# Editing a minibinder against O-acetyl-ADP-ribose deacetylase

The target is a bacterial O-acetyl-ADP-ribose deacetylase: MQLQTVDGDLLDQDVDVIVNAWNRNIIPWWLLLPQGVSGAIKKRGGYAPFRELGKLGPIPLGGAVLTGAGKLPFKSIIHVAGISMWWRSSERSIRDSTRNAVALAAEHNFESMAFPLIGAGTGGGSADDVLSMMQDELGNCDFDGLIRIVRFRH

The starting binder: SLIDFGVGIWKEMLEDLRENPDITEEELEKEAELTAEDMSKYFKFSEEQKKELLRRMLELVHQ

Computed backbone of the complex, before any changes:
């Protein structure tokens, strides 16, 4: 596995799959404000991935599910339930989300993936703390390919 | 009413979609149809309620 950390826009990465920091998928996607990564996906990729999510039902905290990418040039989007119903994340939810996203990408034979900082700004701790948790968890994963962690610049 | 609530949400979504200068009226109509289906399933609307929701959503598209 090659692990890179970069500054930039998650949606501009040249990878097979991107990870969306999602919730437990209980509130309809059309009730949520278009913010962060999910908002950018809606604006640039359209609503199709979220209509697919709407058919899947609840996701366990830390779980991962796969959808198409709509108009985006990725093979798929992996949505992780990194945030509880109470808009909180924890070290456990961040680590489980990271590990389960890698496992799902490996299951589908993707060779490259890009992550945002899962849970940063929603109770997951500082961006540096989230980055450290994700790097440590990825160090224990077995993935044949490239993984990028993308830090969004303010 | 729940139909009023759904139309209010659609109005915000429509404003966001229209930020794309290349989006066509046909594309907006398709998004309205798909969104009305999703809302109707969530609210458990009858076919009559779904038709009324969609009628009002399309009215906003055609303004």
């Amino acid at each position: 596995m090659q692990l890179q950390t970069v500054d930039g826009d998650l949606l501009d990465q040249d990878v097979d799959v991107i990870v969306n920091a999602w919730n437990r998928n209980i509130i309809p996607w059309w009730l949520l404000l278009p913010q962060g990564v999910s908002g950018a996906i809606k604006k640039r990729g359209g609503y199709a991935p979220f209509r697919e999510l709407g058919k899947l039902g609840p996701i366990p905290l830390g779980g991962a599910v796969l959808t198409g990418a709509g108009k985006l040039p990725f093979k798929s989007i992996i949505h992780v339930a990194g945030i509880s119903m109470w808009w909180r994340s924890s070290e456990r939810s961040i680590r489980d989300s990271t590990r389960n996203a890698v496992a799902l990408a490996a299951e589908h034979n993707f060779e490259s993936m890009a992550f945002p900082l899962i849970g940063a700004g929603t109770g997951g701790g500082s961006a540096d703390d989230v980055l450290s948790m994700m790097q440590d968890e990825l160090g224990n994963c077995d993935f044949d390919g490239l993984i990028r962690i993308v830090r969004f610049r303010h | 009413s729940l139909i009023d609530f759904g139309v209010g949400i659609w109005k915000e979504m429509l404003e966001d979609l229209r930020e794309n200068p290349d989006i066509t009226e046909e594309e907006l109509e398709k998004e309205a149809e798909l969104t009305a289906e999703d809302m109707s399933k969530y609210f458990k609307f009858s076919e009559e309620q779904k038709k009324e929701l969609l009628r009002r959503m399309l009215e906003l598209v055609h303004q």

Every structure and binding outcome here is computed, not measured.

## Glycine in place of Glu12

Problem: Glu12, in the binder's first helix, has no steady contact with the target. Does glycine in its place cost us anything in binding?

Solution: No, predicted binding improves, and this variant becomes the current lead. Gly12 makes no steady contact either, so the contacts do not explain the gain.

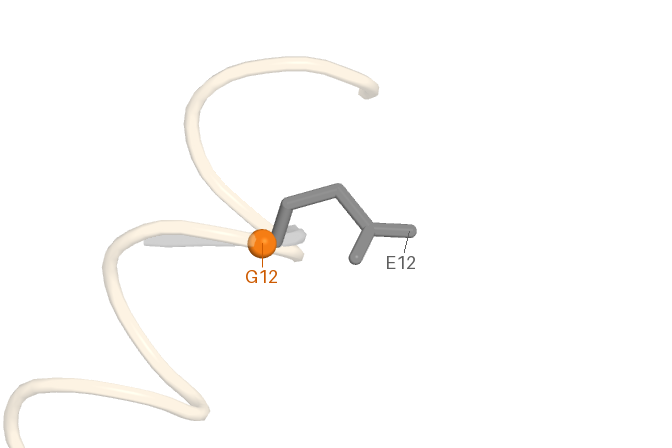
Glycine in place of Glu12, with the old residue gray and the new orange; target residues, blue in close-ups, are too distant to appear. These views use one predicted model apiece and draw its polar contacts as dashes; the text follows the consensus of the predictions, so the two can differ.

## Leucine in place of Asp22, lysine in place of Leu34

Problem: Asp22, in the loop between the binder's helices, has no steady target contact, while Leu34, in the second helix, rests against the target's Arg51. Do these edits leave binding intact?

Solution: No, they impair predicted binding, and neither is kept. The variant cannot be placed confidently on the target. A positive lysine beside arginine is a plausible culprit, but this pair cannot separate the edits.

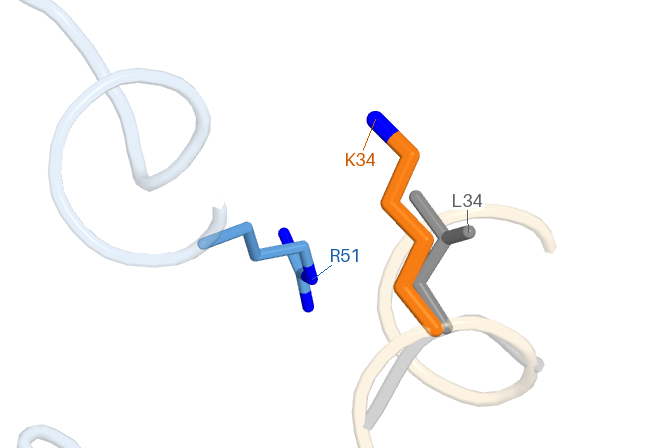
Lysine in place of Leu34, with the target's Arg51.

## Tryptophan in place of Phe5 and of Thr35

Problem: Phe5, in the first helix, lies against the target's Leu31, and Thr35, in the second, hydrogen-bonds to its Arg51. Is the double tryptophan variant an improvement over the current lead?

Solution: No, it is predicted to be a large step backward, and we drop it. No reliable binding arrangement emerges. Either bulky ring might crowd its site, and Thr35's hydroxyl is gone.

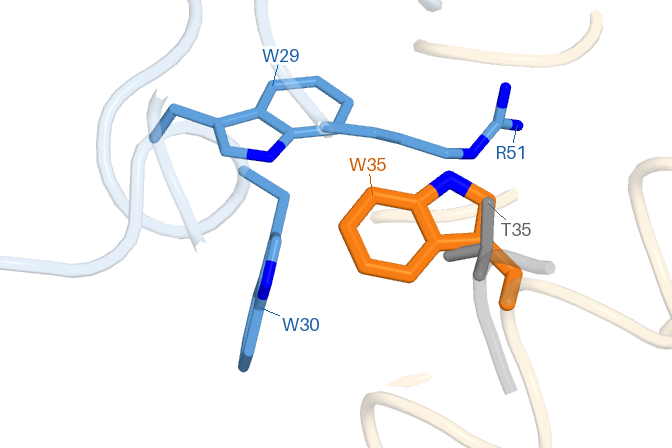
Tryptophan in place of Thr35, with the target's Trp29, Trp30 and Arg51.

## Lysine in place of Leu34

Problem: The binder's Leu34 packs against the target's Arg51. Following this edit alone, how does binding compare with the current lead's?

Solution: It is predicted to be far worse, so leucine stays. The variant has no trustworthy placement. Lysine probably fits Arg51 less well and may also repel it. The milder loss when Leu22 accompanies it suggests that Leu22 offsets some harm.

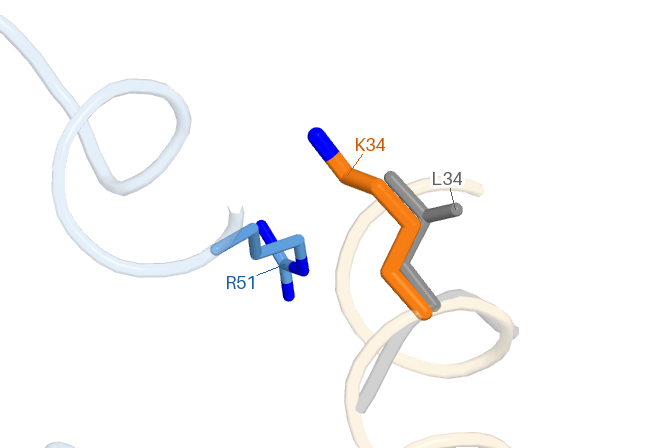
Lysine in place of Leu34, beside the target's Arg51.

## Phenylalanine in place of Ile23, valine in place of Ala36

Problem: Neither the binder's loop residue Ile23 nor its second-helix Ala36 touches the target steadily. Do these larger side chains cost us any binding?

Solution: No, the variant gains predicted binding and becomes the current lead. Phe23 settles against the target's Gly46 and Lys71, while Val36 has no steady contact. Elsewhere, the binder's Met13 gains a backbone hydrogen bond to the target's Tyr47, Asp16 meets the target's Lys43, and Asn20 hydrogen-bonds to the target's Arg44 backbone. The broad ring may cover surface that isoleucine cannot reach, though Val36 could also contribute.

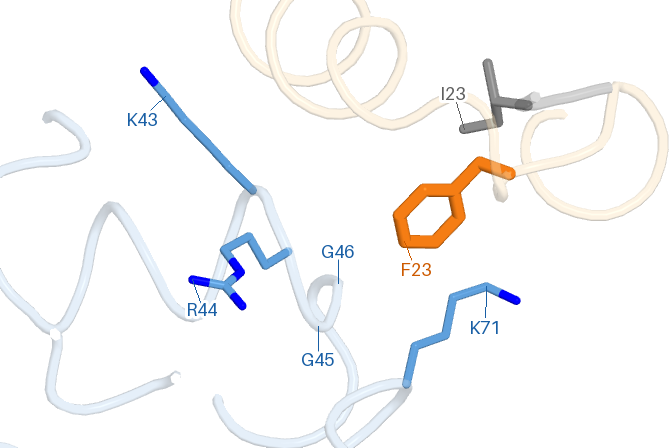
Phenylalanine in place of Ile23, with the target's Lys43, Arg44, Gly45, Gly46 and Lys71.

## Tyrosine in place of Asp16, alanine in place of Leu17

Problem: In the first helix, Asp16 leans on the target's Lys43 and Leu17 on its Tyr47. Does this pair of edits leave binding intact?

Solution: No, modelled binding is impaired, and the current lead stands. Tyr16 reaches the target's Pro34, Lys42 and Lys43 and hydrogen-bonds to its Gly39 backbone, but Ala17 only grazes Tyr47. The binder's Asn20 shifts its hydrogen bond from the target's Arg44 backbone to that of Lys43. Losing leucine's packing, or the negative charge near Lys43, may outweigh the added contacts.

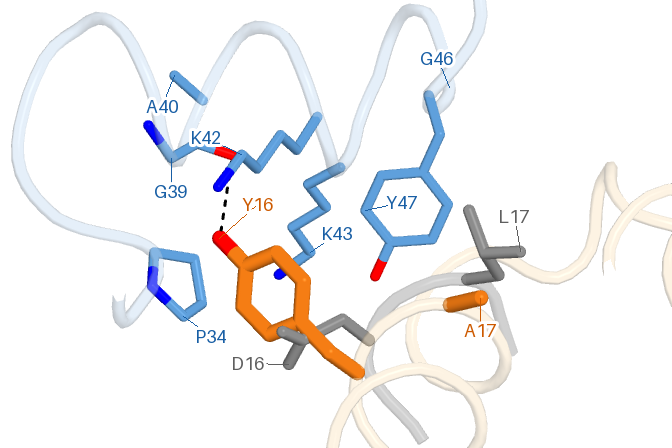
Tyrosine in place of Asp16 and alanine in place of Leu17, with target residues including Pro34, Gly39, Lys43 and Tyr47.

## Leucine in place of Asp22, serine in place of Thr24

Problem: In the binder's loop, Asp22 now brushes the target's Lys71, and Thr24 has no steady contact. Is this variant an improvement over the current lead?

Solution: Yes, a predicted improvement, and both edits carry forward. Leu22 packs against Lys71, while Ser24 finds no steady partner. The binder's Asn20 adds a hydrogen bond to the target's Lys43 backbone, and Met13 loses contact with the target's Trp30. Leucine may suit the hydrocarbon stem of lysine, although Ser24's share is unknown.

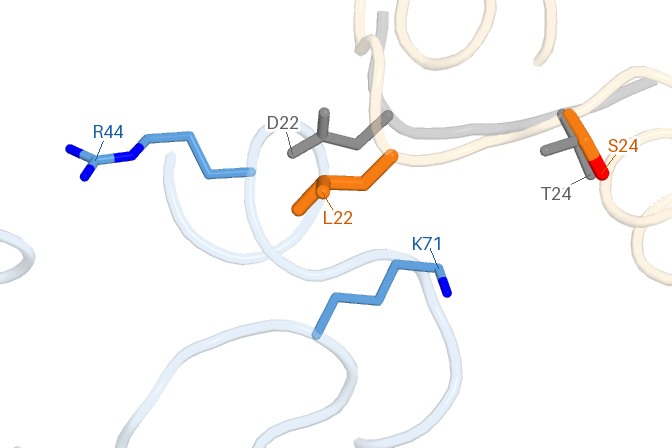
Leucine in place of Asp22 and serine in place of Thr24, with the target's Arg44 and Lys71.

## Lysine in place of Leu34, arginine in place of Lys44

Problem: Leu34 sits against the target's Arg51, while the binder's loop residue Lys44 has no steady contact. Following these edits, how does the variant compare with the current lead?

Solution: It is expected to bind worse, and we keep neither edit. Lys34 still reaches Arg51, and the binder's Arg44 gains no steady contact. A contact can survive yet be less favorable, perhaps here because it pairs like charges.

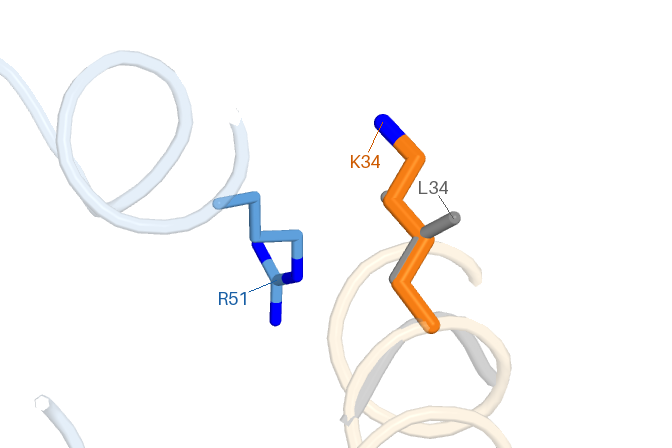
Lysine in place of Leu34, shown with the target's Arg51.

## Glutamate in place of Lys11, lysine in place of Leu34

Problem: The first helix's Lys11 has no steady target partner, and Leu34 rests on the target's Arg51. Do these edits cost us anything?

Solution: Yes, much predicted binding is lost, and the variant is discarded. Lys34 stays against Arg51, and Glu11 has no steady contact. The contacts do not account for the size of the loss.

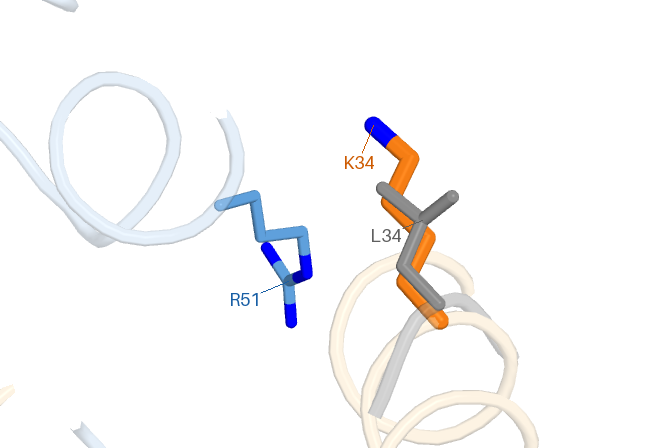
The target's Arg51, with lysine in place of the binder's Leu34.

## Methionine in place of Glu31, isoleucine in place of Leu34

Problem: The second helix's Glu31 forms a salt bridge and a backbone hydrogen bond with the target's Arg51, which Leu34 also touches. Do two hydrophobic replacements leave binding intact?

Solution: No, computed binding is badly impaired, and neither is kept. The complex is too uncertain to assign contacts. Methionine cannot form the salt bridge, and isoleucine branches closer to the backbone than leucine, so either could be responsible.

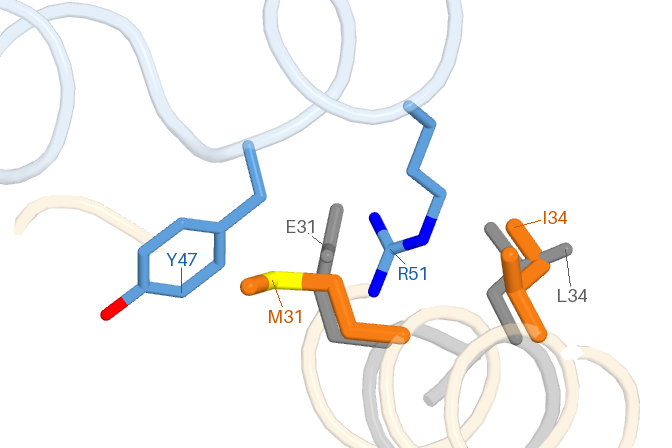
Methionine in place of Glu31 and isoleucine in place of Leu34, with the target's Tyr47 and Arg51.

## Lysine in place of Leu34, with the edited loop

Problem: Leu34 still meets the target's Arg51, but the binder's loop now carries Leu22, Phe23 and Ser24. Is lysine alone an improvement in this setting?

Solution: No, it is a predicted step backward, so Leu34 remains. Lys34 lies against Arg51, apparently less favorably than leucine. The larger loss alongside Glu11 suggests that Glu11 does harm of its own.

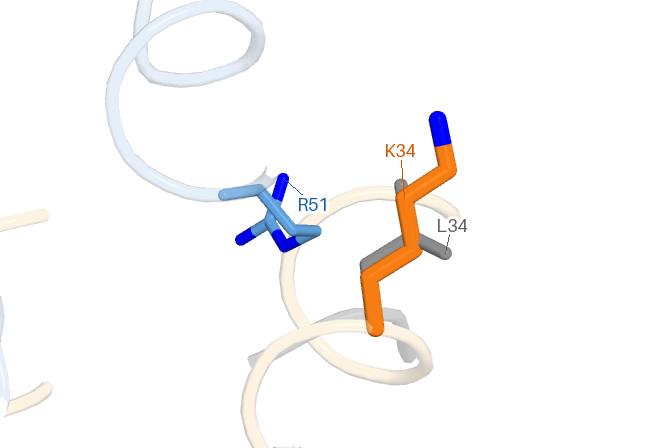
Lysine in place of Leu34, next to the target's Arg51.

## Aspartate in place of Glu27, glutamate in place of Leu34

Problem: In the second helix, Glu27 forms a salt bridge with the target's Lys71, and Leu34 contacts its Arg51. Following these edits, how does binding compare with the current lead's?

Solution: It is predicted to be far worse, and both edits are dropped. No dependable placement emerges. Aspartate may be too short for the bridge, or position 34 may need leucine's nonpolar shape more than a charge opposite to arginine's.

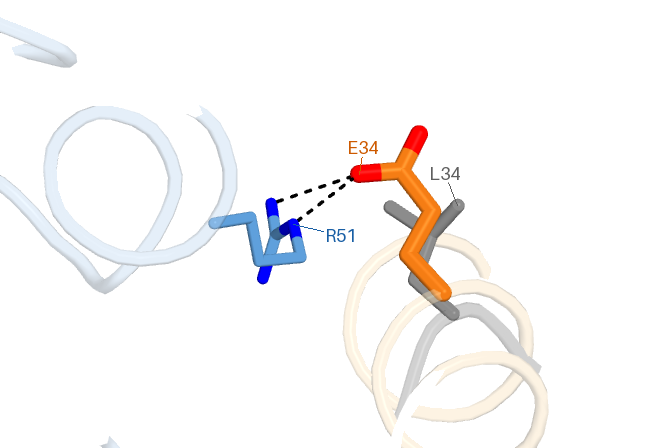
Glutamate in place of Leu34, with the target's Arg51.

## Asparagine in place of Phe23, arginine in place of Glu31

Problem: The binder's Phe23 covers the target's Gly46 and Lys71, and Glu31 holds the target's Arg51 by salt bridge and backbone hydrogen bond. Does replacing both cost us binding?

Solution: Yes, predicted binding falls sharply, and the current lead stays. The variant's position on the target is uncertain. Removing the ring and reversing the charge facing Arg51 are both plausible causes.

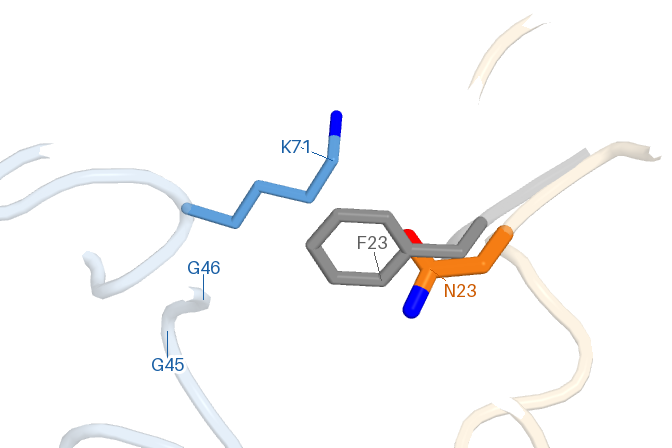
Asparagine in place of Phe23, with the target's Gly45, Gly46 and Lys71.

## Valine in place of Thr35, leucine in place of Met39

Problem: In the second helix, Thr35 hydrogen-bonds to the target's Arg51, and Met39 presses against its Trp30. Do these similarly sized replacements leave binding intact?

Solution: No, they severely impair modelled binding, and we keep neither. The new contacts cannot be read with confidence. Valine lacks threonine's hydroxyl, and branched leucine may fit Trp30 less well than flexible methionine.

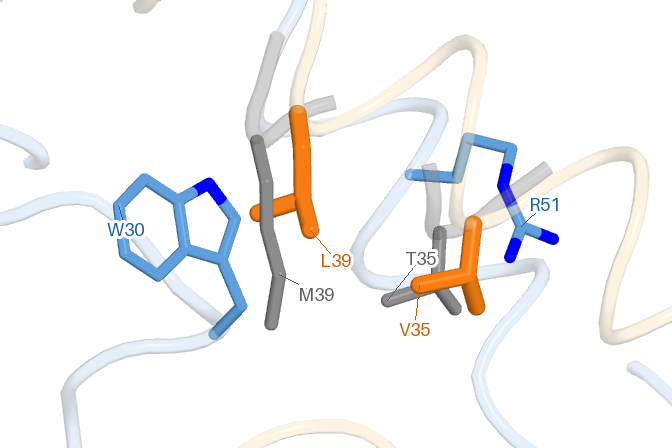
Valine in place of Thr35 and leucine in place of Met39, with the target's Trp30 and Arg51.

## Tryptophan in place of Phe5, serine in place of Leu22

Problem: The binder's Phe5 and Leu22 rest on the target's Leu31 and Lys71, respectively. Is this variant an improvement over the current lead?

Solution: No, it is a large predicted step backward and is set aside. Trp5 still meets Leu31, but Ser22 hardly reaches Lys71. The binder's Asn20 loses its bond to the target's Lys43 backbone, although Met13 regains the target's Trp30 and Asp38 hydrogen-bonds to its Trp29. A looser loop could explain the loss, but Trp5 appears in both this variant and an earlier poor one, so it remains suspect.

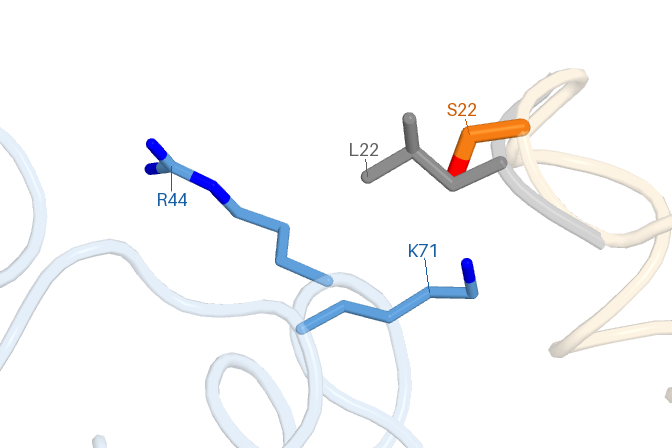
Serine in place of Leu22, with the target's Arg44 and Lys71.

## Lysine in place of Glu15, arginine in place of Leu28

Problem: Neither Glu15, in the first helix, nor Leu28, in the second, contacts the target steadily. Following these edits, how does the binder compare with the current lead?

Solution: It is predicted to bind better and becomes the current lead. Neither new side chain has a steady target partner, which leaves the gain unexplained.

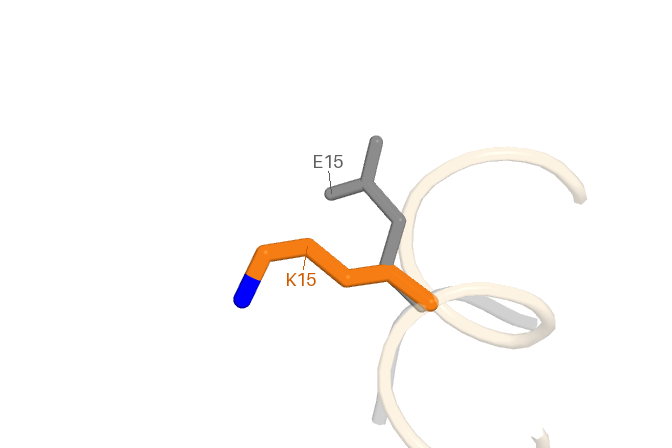
Lysine in place of Glu15, with no target residue near enough to draw.

## Arginine in place of Glu25, lysine in place of Leu34

Problem: The second helix's Glu25 has no steady contact, and Leu34 lies against the target's Arg51. Do these edits cost us anything?

Solution: Yes, predicted binding weakens, and neither is kept. Arg25 finds no steady partner, and Lys34 still touches Arg51. The binder's Asp38 stops packing against Arg51 and hydrogen-bonds to the target's Trp29. The loss fits lysine's earlier behavior, though Arg25 may contribute.

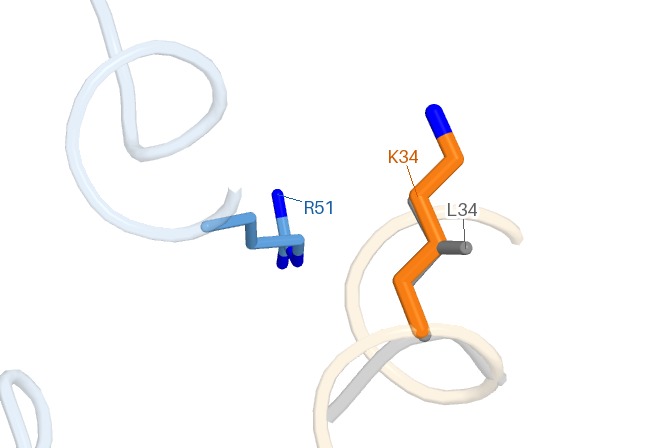
Lysine in place of Leu34, alongside the target's Arg51.

## The resulting design

The best design overall carries Gly12, Lys15, Leu22, Phe23, Ser24, Arg28 and Val36, and is predicted to bind far better than the start, with a confidently modelled interface.

Its sequence: SLIDFGVGIWKGMLKDLRENPLFSEEEREKEAELTVEDMSKYFKFSEEQKKELLRRMLELVHQ

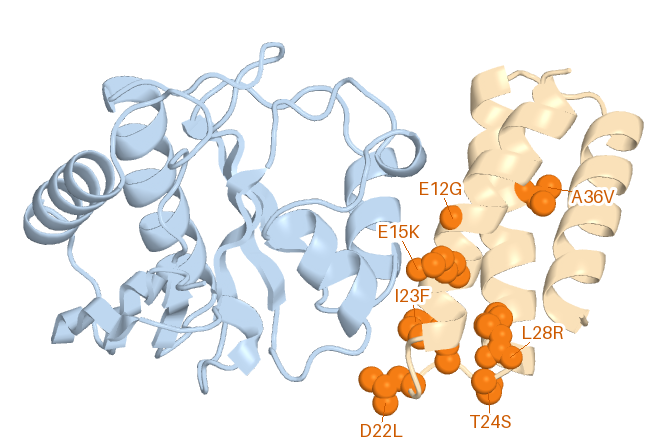
The whole complex, with the target pale blue, the binder pale orange and side chains that differ from the start as orange spheres.

## What does this target want from a binder?

Around the target's Arg51, the predictions favor acidic Glu31 and Asp38, the hydroxyl of Thr35, and nonpolar Leu34. Around its Lys71, they favor hydrophobic Leu22, aromatic Phe23 and a salt bridge from Glu27. Both positive side chains thus offer packing surface as well as charge.

The binder's Phe5, Met13, Leu17, Met39, Tyr42 and Phe43 supply hydrophobic and aromatic cover for the target's Pro28, Trp29, Trp30, Leu31 and Tyr47. Its Asp16 meets the target's Lys43, and the amide of Asn20 bonds to the target backbone nearby.

The clearest thing to avoid is lysine at binder position 34, which lowers predicted binding even alone. Paired edits argue, less certainly, against removing the charge at 31 or the hydroxyl at 35, shrinking 17, 22 or 23, and placing tryptophan at 5.